Nanobody mutations against an archaeal DUF91 domain-containing protein

The target was an archaeal DUF91 domain-containing protein, with this sequence: MIKAKLIKHDRYVKELVSLIRPNYDSISTHIFLSNNKRVIGEIDIVAEKNGKIDVFEVKCSYRIYKARQQLRKIKKYLDKPINNFFFYCGSANLLHLINI

The starting nanobody, numbered sequentially rather than by an antibody scheme: QVQLQESGGGLVQPGGSLRLSCAASGSDISSYIMGWYRQAPGKQRELVAAINSRGNTLYADSVKGRFTISRDNAKNTVYLQMNSLKPEDTAVYYCTAIVLFDGEQYWGQGTQVTVSS

In silico complex, binder last:
């Protein structure tokens, strides 16, 4: 169950990267987020253009409130200029721009 | 800046086909991610299909093998060919343009698709 969800999640990440890639200079996936002492999370997709980044949170199901909470954590702890925050629900193929 | 106008919706029997068109004006859409969303009564809006500037596509699992998104950049138009339609496909279908880095998303007014015997 957990392994199947991780495989499905990674498939959704790959699909989304393929869709968005022409719009960015570079894309990284599965980036660890840390505070001063420990890893506190993982960023699913970081996409860079013109020295700024867009961040994408991927969920298998439509859990927008959980995704918003995780994106707020990324905004708080990532020491880089972030341009946009997106949420992607793989099972619904739903991409949202998230205002934080 | 861009205006999107959908057409081609209607009433069709199960197993039938429809072709939706989305004509864009005001801006060239060739570099945008174009897509089709749908919303059925009482349900959340979902992305049905999307296509990027290189022609890579993404489909909802529920429509794979039945729907085809395409674009004609010379006509500034996006299409959704819908085959083997089911009652579950009944929804308002919206064309959308997504300008990722600019953080912009544009919507059409929607076209009704009804699949009923």
């Amino acid at each position: 169950m957990i392994k199947a969800k991780l495989i499905k999640h990674d498939r959704y990440v790959k699909e989304l990267v393929s869709l968005i890639r022409p719009n960015y200079d570079s894309i990284s996936t599965h980036i660890f987020l840390s505070n001063n002492k420990r890893v506190i999370g993982e960023i699913d997709i970081v996409a860079e253009k013109n020295g700024k980044i867009d961040v994408f949170e991927v969920k298998c199901s439509y859990r927008i409130y959980k995704a918003r909470q995780q994106l707020r954590k990324i905004k708080k702890y990532l020491d880089k200029p972030i341009n946009n925050f997106f949420f992607y629900c793989g099972s619904a193929n739903l991409l949202h721009l998230i205002n934080i | 800046q861009v205006q999107l106008q959908e057409s081609g919706g209607g009433l069709v029997q199960p197993g039938g086909s429809l072709r939706l068109s989305c004509a864009a004006s005001g801006s060239d859409i060739s570099s945008y991610i174009m897509g089709w969303y749908r919303q059925a009564p009482g349900k959340q809006r979902e992305l049905v299909a999307a296509i990027n500037s290189r022609g890579n596509t993404l489909y909802a699992d529920s429509v794979k093998g039945r729907f085809t998104i395409s674009r004609d950049n010379a006509k500034n138009t996006v299409y959704l060919q819908m085959n083997s339609l089911k009652p579950e496909d009944t929804a308002v279908y919206y064309c959308t343009a997504i300008v990722l880095f600019d953080g912009e998303q544009y919507w059409g007014q929607g076209t009704q698709v009804t699949v009923s015997s």

All structures and all effects of mutations described here were computed, not measured.

Trial 1. Binder phenylalanine 101, in CDR3, was changed to isoleucine. It had rested against target Lys49, Lys52 and Asn83, with backbone hydrogen bonds to Asn83 and Asn84. Predicted affinity stayed about the same, and the starting design remained the running best. The nanobody docked differently, however, with Ile101 only grazing target Ile2, so this did not show that isoleucine could do the ring's job.

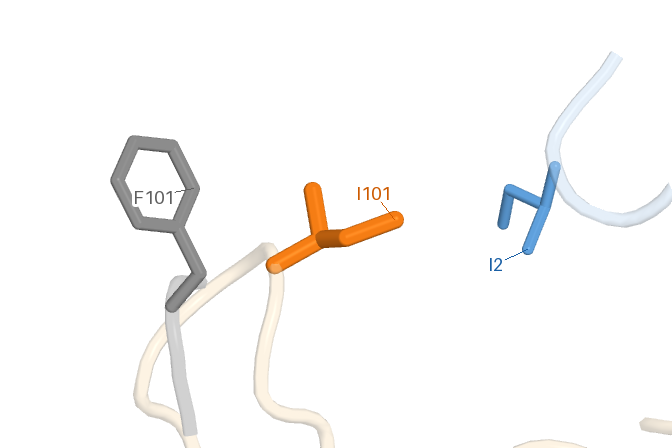
Phenylalanine 101 to isoleucine near target Ile2, with the old binder laid onto the new pose, the old side chain gray, the new one orange and target residues blue. Here and below, any dashes link polar atoms that lie close in one sampled model; a bond that most other predictions lack is treated as absent in the text.

Trial 2. Binder asparagine 52, in CDR2, went to tyrosine. The asparagine had hydrogen-bonded to the backbone of target Ser18 and Leu19 and touched Leu19 and Pro22. For predicted binding, the mutation was harmful. No reliable placement emerged, plausibly because a bulky ring could not reproduce the short amide's hydrogen bonds to this helix.

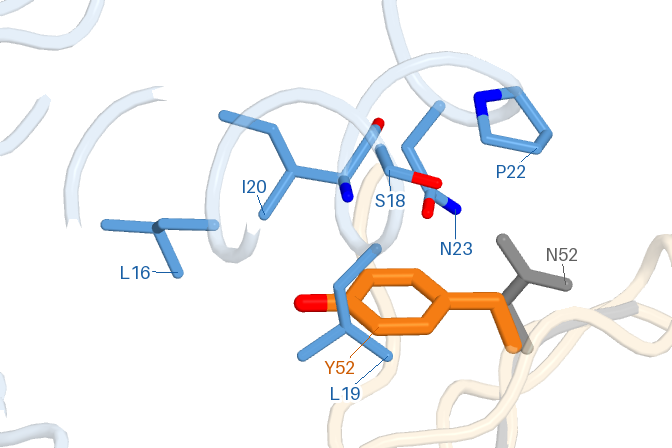
Asparagine 52 to tyrosine, laid onto the earlier pose, with target Ser18, Leu19 and Pro22.

Trial 3. Binder serine 31 went to aspartate in CDR1, and leucine 100 to isoleucine in CDR3. Ser31 had made a backbone hydrogen bond to target Asn23. Leu100 had nestled among target Ile20, Asn23, Tyr24, Phe56 and Phe86, with a backbone hydrogen bond to Asn84. The pair was expected to weaken binding, and the docking became uncertain. Isoleucine's branch near the backbone may have suited that largely hydrophobic pocket poorly, but the new charge could also have been responsible.

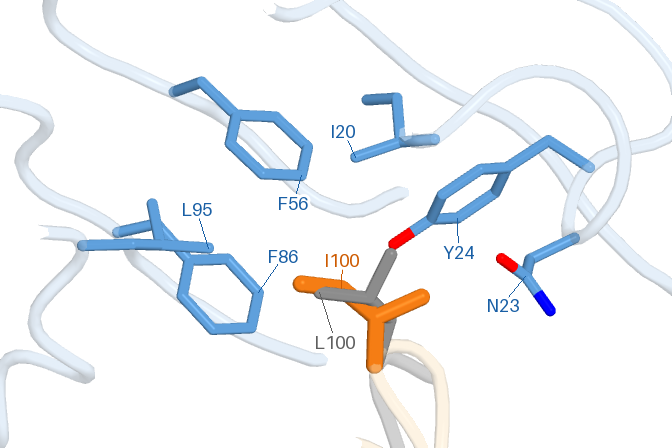
Leucine 100 to isoleucine, with target Ile20, Tyr24, Phe56 and Phe86.

Trial 4. Binder leucine 58, a CDR2 residue lying against target Glu15 and Asn93, became lysine. Modelled affinity fell, and the complex could not be placed with confidence. A lysine near Glu15 might have offered a salt bridge, but binder Lys64 already made one there, and leucine's compact nonpolar surface may have mattered more.

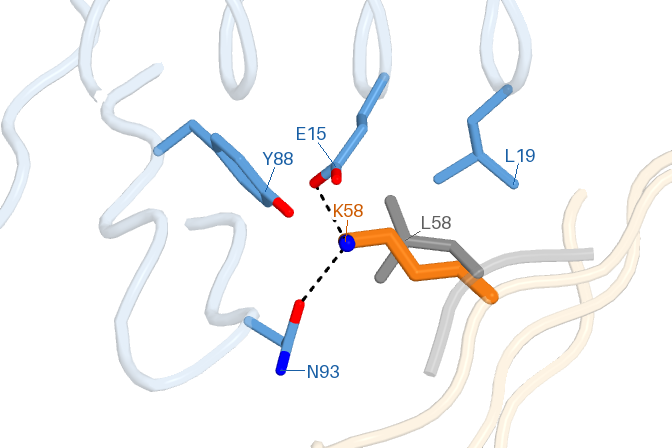
Leucine 58 to lysine, with target Glu15, Leu19, Tyr88 and Asn93.

Trial 5. Binder asparagine 56, which only brushed target Ser18 and Leu19 from CDR2, became tyrosine. Predicted affinity held steady, and the mutation was not kept. The ring made fuller contact with both residues, and binder Leu47 gained a backbone-to-backbone hydrogen bond with target Ala92. Extra contact at this apparently peripheral spot seemed to count for little.

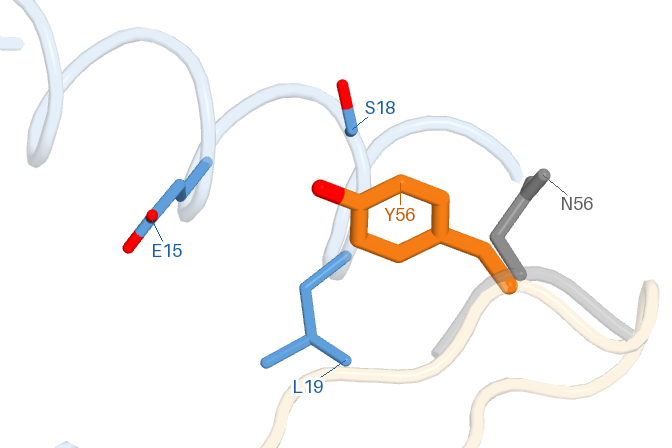
Asparagine 56 to tyrosine, with target Glu15, Ser18 and Leu19.

Trial 6. Binder isoleucine 51, in CDR2, was changed to histidine. It had made only marginal contact with target Leu19. The change was harmful to computed binding and left no dependable pose. This position usually faces a nanobody's core, so a polar ring may have unsettled the loop carrying Asn52.

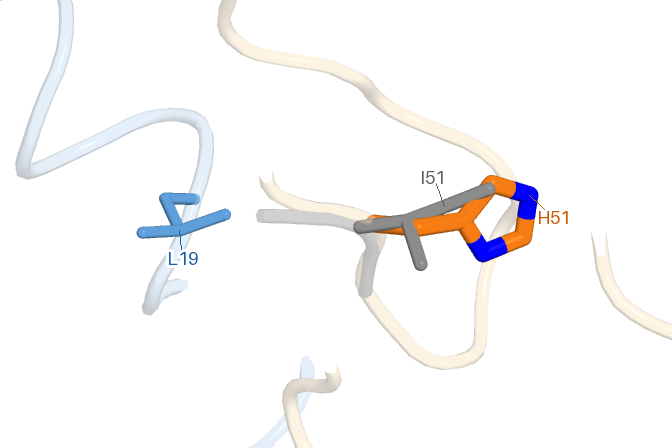
Isoleucine 51 to histidine, with target Leu19.

Trial 7. Binder asparagine 56, at the fringe of target Ser18 and Leu19, went to leucine. This was expected to weaken binding, and the nanobody's position became doubtful. The contacts did not explain why leucine fared worse than the larger tyrosine.

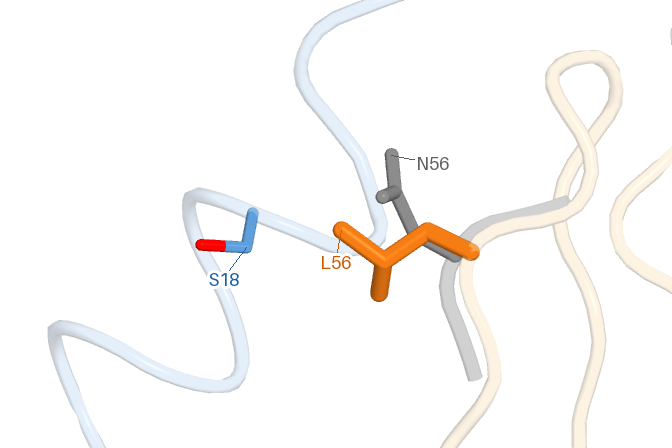
Asparagine 56 to leucine, with target Ser18.

Trial 8. Binder asparagine 56, with the same light touch on target Ser18 and Leu19, was changed to alanine. Modelled affinity stayed put, and the starting design was still the running best. Alanine skimmed the same residues, suggesting that the amide was dispensable, though leucine had shown that not every replacement was tolerated.

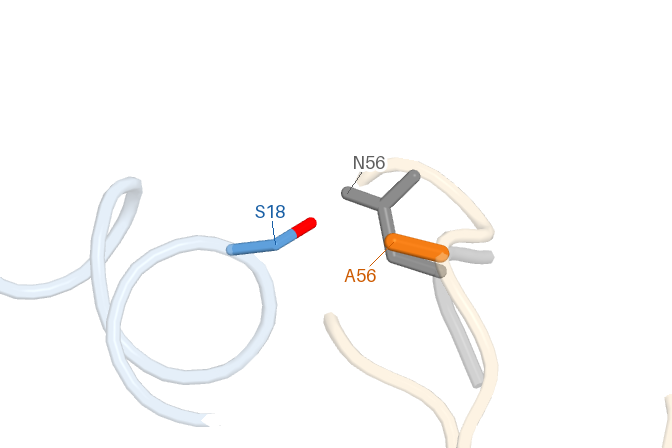
Asparagine 56 to alanine, with target Ser18.

Trial 9. Binder phenylalanine 101, lying against target Lys49, Lys52 and Asn83, became tyrosine. Predicted affinity decreased, with no trustworthy binding mode. The only addition was a hydroxyl, which may have lacked room or a hydrogen-bonding partner. Although lysines are charged, their long carbon stems can make a good resting place for a nonpolar ring.

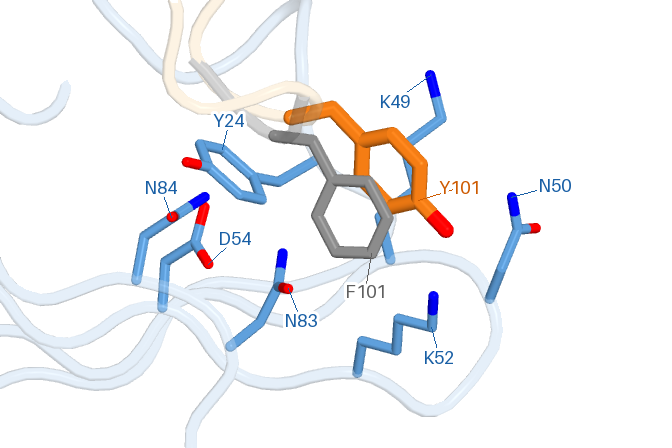
Phenylalanine 101 to tyrosine, with target Tyr24, Lys49, Lys52, Asp54 and Asn83.

Trial 10. Binder tyrosine 59 went to tryptophan, and leucine 100 to threonine. Tyr59, in CDR2, had just reached target Asn93, while Leu100 had occupied the pocket around Ile20, Tyr24, Phe56 and Phe86. Together they were harmful to predicted binding, and the docking was unresolved. A small polar threonine would likely underfill that pocket, though the tryptophan's share could not be separated.

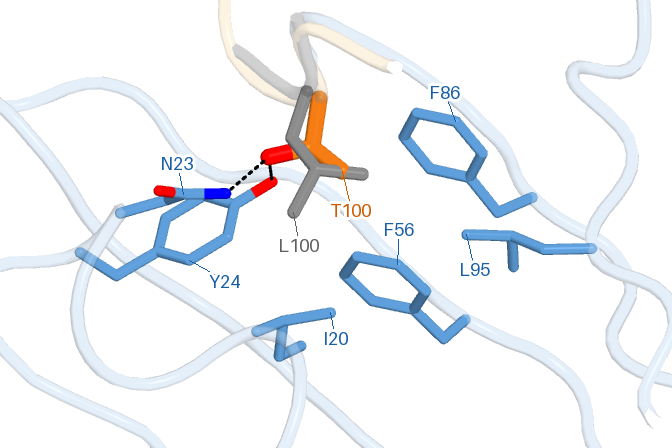
Leucine 100 to threonine, with target Ile20, Tyr24, Phe56 and Phe86.

Trial 11. Binder serine 31 went to aspartate, and valine 99 to leucine. Ser31 had hydrogen-bonded to target Asn23 through the backbone, and Val99, in CDR3, had no consistent target contact. The combination was expected to weaken binding and gave no reliable complex. Asp31 had now appeared in two losing pairs, which made it suspect without isolating it.

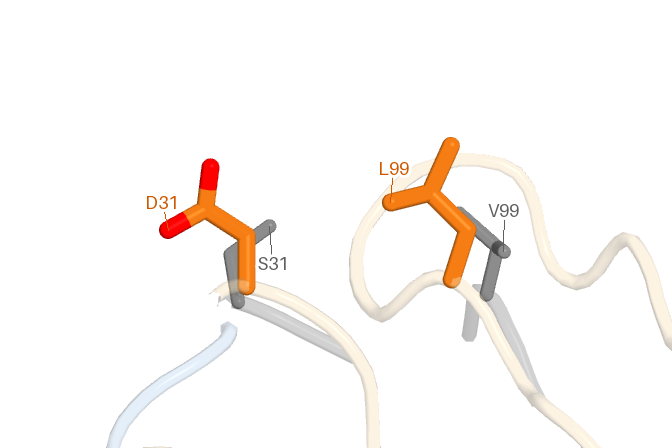
Serine 31 to aspartate and valine 99 to leucine, laid onto the earlier pose, with no target residue close enough to draw.

Trial 12. Binder leucine 58 became histidine, and phenylalanine 101 became aspartate. The leucine had touched target Glu15 and Asn93, and the ring had touched Lys49, Lys52 and Asn83. Computed affinity fell, and no convincing pose was found. Any attraction between aspartate and the lysines apparently did not make up for replacing two hydrophobic side chains, though either mutation could have caused the drop.

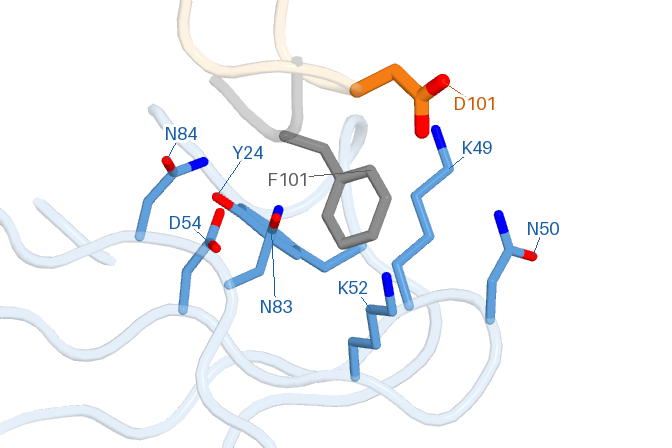
Phenylalanine 101 to aspartate, laid onto the earlier pose, with target Lys49, Lys52, Asp54 and Asn83.

Trial 13. Binder alanine 50 went to valine in CDR2, and glycine 103 to threonine in CDR3. Ala50 had sat against target Leu19, while Gly103 had only grazed Asn84 and Leu97. Predicted affinity increased, and both mutations were carried forward in a new running best. Val50 kept the Leu19 contact, Thr103 settled against Leu97, and binder Phe101 additionally reached target Tyr24 and Asp54. Meanwhile, binder Ile33 lost contact with target Ile20, binder Tyr37 with Leu94, and binder Leu100 with Asn23. Slightly larger side chains may have filled gaps beside the target leucines, and replacing glycine may have steadied CDR3, but neither mutation was tested alone.

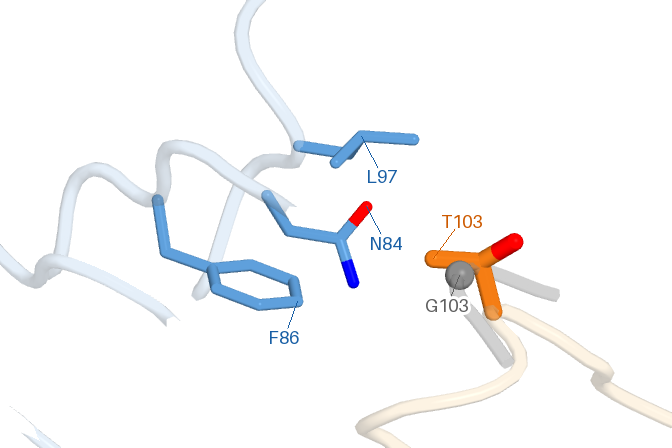
Glycine 103 to threonine, with target Asn84, Phe86 and Leu97.

Trial 14. Binder aspartate 102, a CDR3 residue with no lasting target contact, became phenylalanine. The mutation was very harmful to predicted binding compared with the new running best, and the pose became unreliable. Contacts did not account for this, but the aspartate may have supported the loop's turn or suited a solvent-facing position.

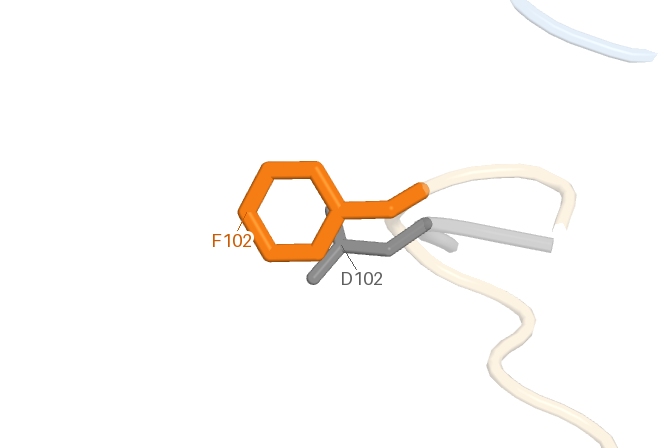
Aspartate 102 to phenylalanine, with no target residue close enough to draw.

Trial 15. Binder phenylalanine 101 went to histidine. The ring had been touching target Tyr24, Lys49, Lys52, Asp54 and Asn83. This was expected to weaken binding greatly, and no secure docking remained. As with tyrosine, aromaticity was not enough, suggesting that this pose favored a ring without polar groups.

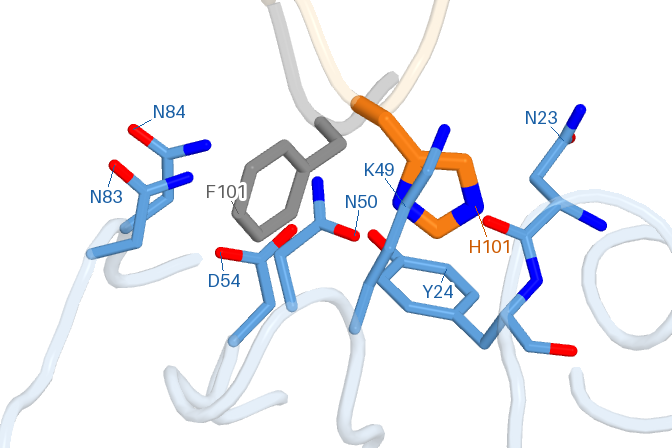
Phenylalanine 101 to histidine, laid onto the earlier pose, with target Tyr24, Lys49, Asp54 and Asn83.

Trial 16. Binder valine 99, still without a consistent target contact, was changed to leucine. Modelled affinity rose, and this became the running best. Leu99 itself only brushed target Asn23, but neighboring binder Leu100 gained a backbone hydrogen bond to Asn23 and contact with Leu95. The benefit was therefore probably indirect, through a better-seated CDR3. It cast more suspicion on Asp31 in trial 11, although the background had since changed.

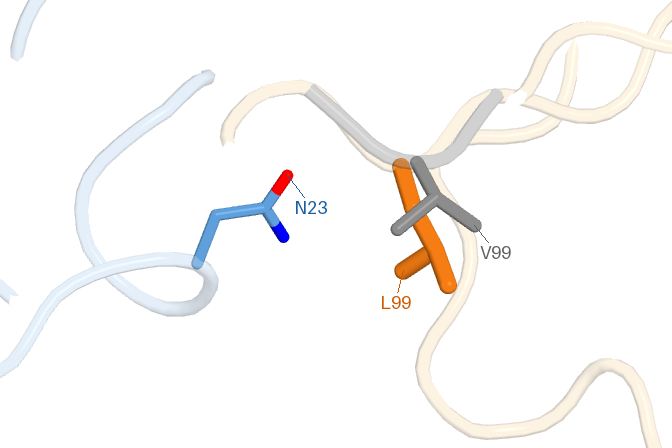
Valine 99 to leucine, with target Asn23.

Trial 17. Binder leucine 58 went to glycine, and phenylalanine 101 to tyrosine. Leu58 had rested on target Asn93, and Phe101 against Tyr24, Lys49, Lys52, Asp54 and Asn83. Predicted affinity decreased sharply, with no credible placement. Tyrosine had already fared badly alone, and removing the side chain at 58 may have added to the damage.

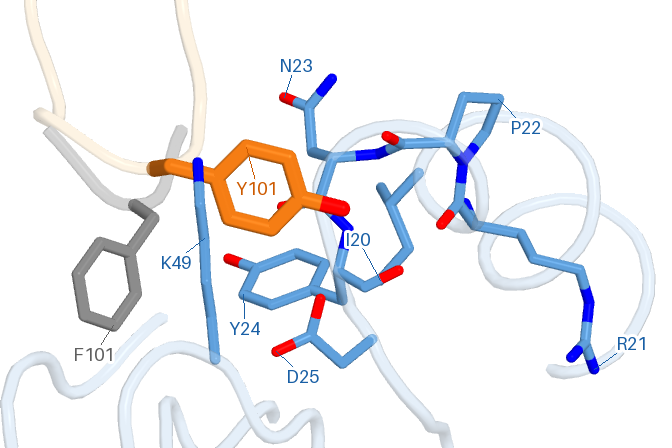
Phenylalanine 101 to tyrosine, laid onto the earlier pose, with target Asn23, Tyr24 and Lys49.

Trial 18. Binder leucine 100 became methionine. The leucine had touched target Ile20, Tyr24, Phe86 and Leu95, with a backbone hydrogen bond to Asn23. For predicted binding the mutation was beneficial, and it was kept. Met100 retained all of these and also lay against Asn23 and Phe56. Binder Ser31 regained its backbone hydrogen bond to target Asn23, and binder Ile33 its contact with Ile20. The longer, flexible, unbranched side chain probably fitted the aromatic-lined pocket more fully.

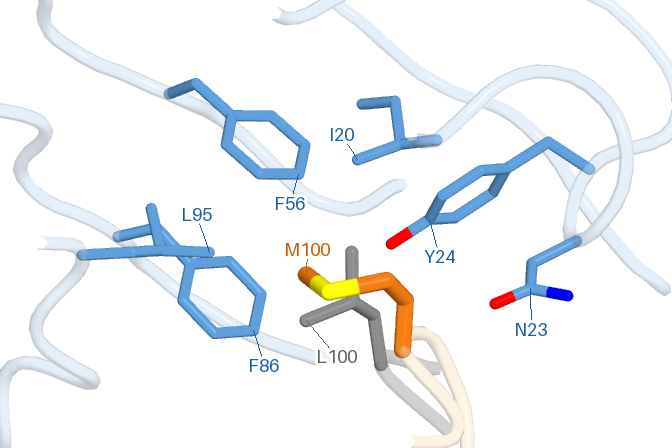
Leucine 100 to methionine, with target Ile20, Asn23, Tyr24, Phe56, Phe86 and Leu95.

The overall best carried alanine 50 to valine, valine 99 to leucine, leucine 100 to methionine and glycine 103 to threonine. It was predicted to bind far better than the start, although its modelled interface was only moderately confident.

Its sequence: QVQLQESGGGLVQPGGSLRLSCAASGSDISSYIMGWYRQAPGKQRELVAVINSRGNTLYADSVKGRFTISRDNAKNTVYLQMNSLKPEDTAVYYCTAILMFDTEQYWGQGTQVTVSS

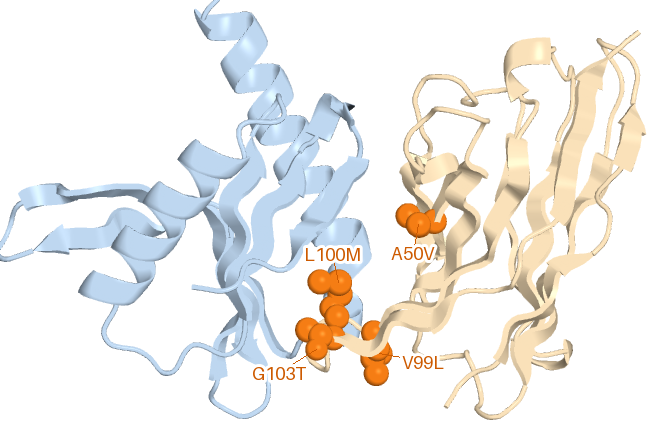
The whole final complex, with the target pale blue, the binder pale orange and the side chains that differ from the start as orange spheres.

For this target, the predictions favored an interface anchored by CDR3. Binder position 100 did best with a long, flexible hydrophobic side chain in the pocket of target Ile20, Tyr24, Phe56, Phe86 and Leu95. Position 101 suited phenylalanine against target Tyr24, Lys49 and Lys52, with backbone hydrogen bonds to Asn83 and Asn84. Around these, the favored binder residues were Leu99, Asp102 and, beside target Leu97, Thr103, whose benefit was seen only together with Val50.

Along the target helix, the predictions favored binder Ile33 and Val50 against Leu19, Asn52 bonding to the backbone of Ser18 and Leu19, and Ser31 at Asn23. Binder Arg54 lay against target Pro22, and Leu47 and Leu58 against Asn93. Position 56 offered no gain.

They argued against tyrosine or histidine at binder position 101, bulky rings at 52 or 102, histidine at 51, leucine at 56 and lysine at 58. Aspartate at 31 or 101, isoleucine or threonine at 100, histidine or glycine at 58 and tryptophan at 59 appeared only in losing pairs, so the case against each was less certain.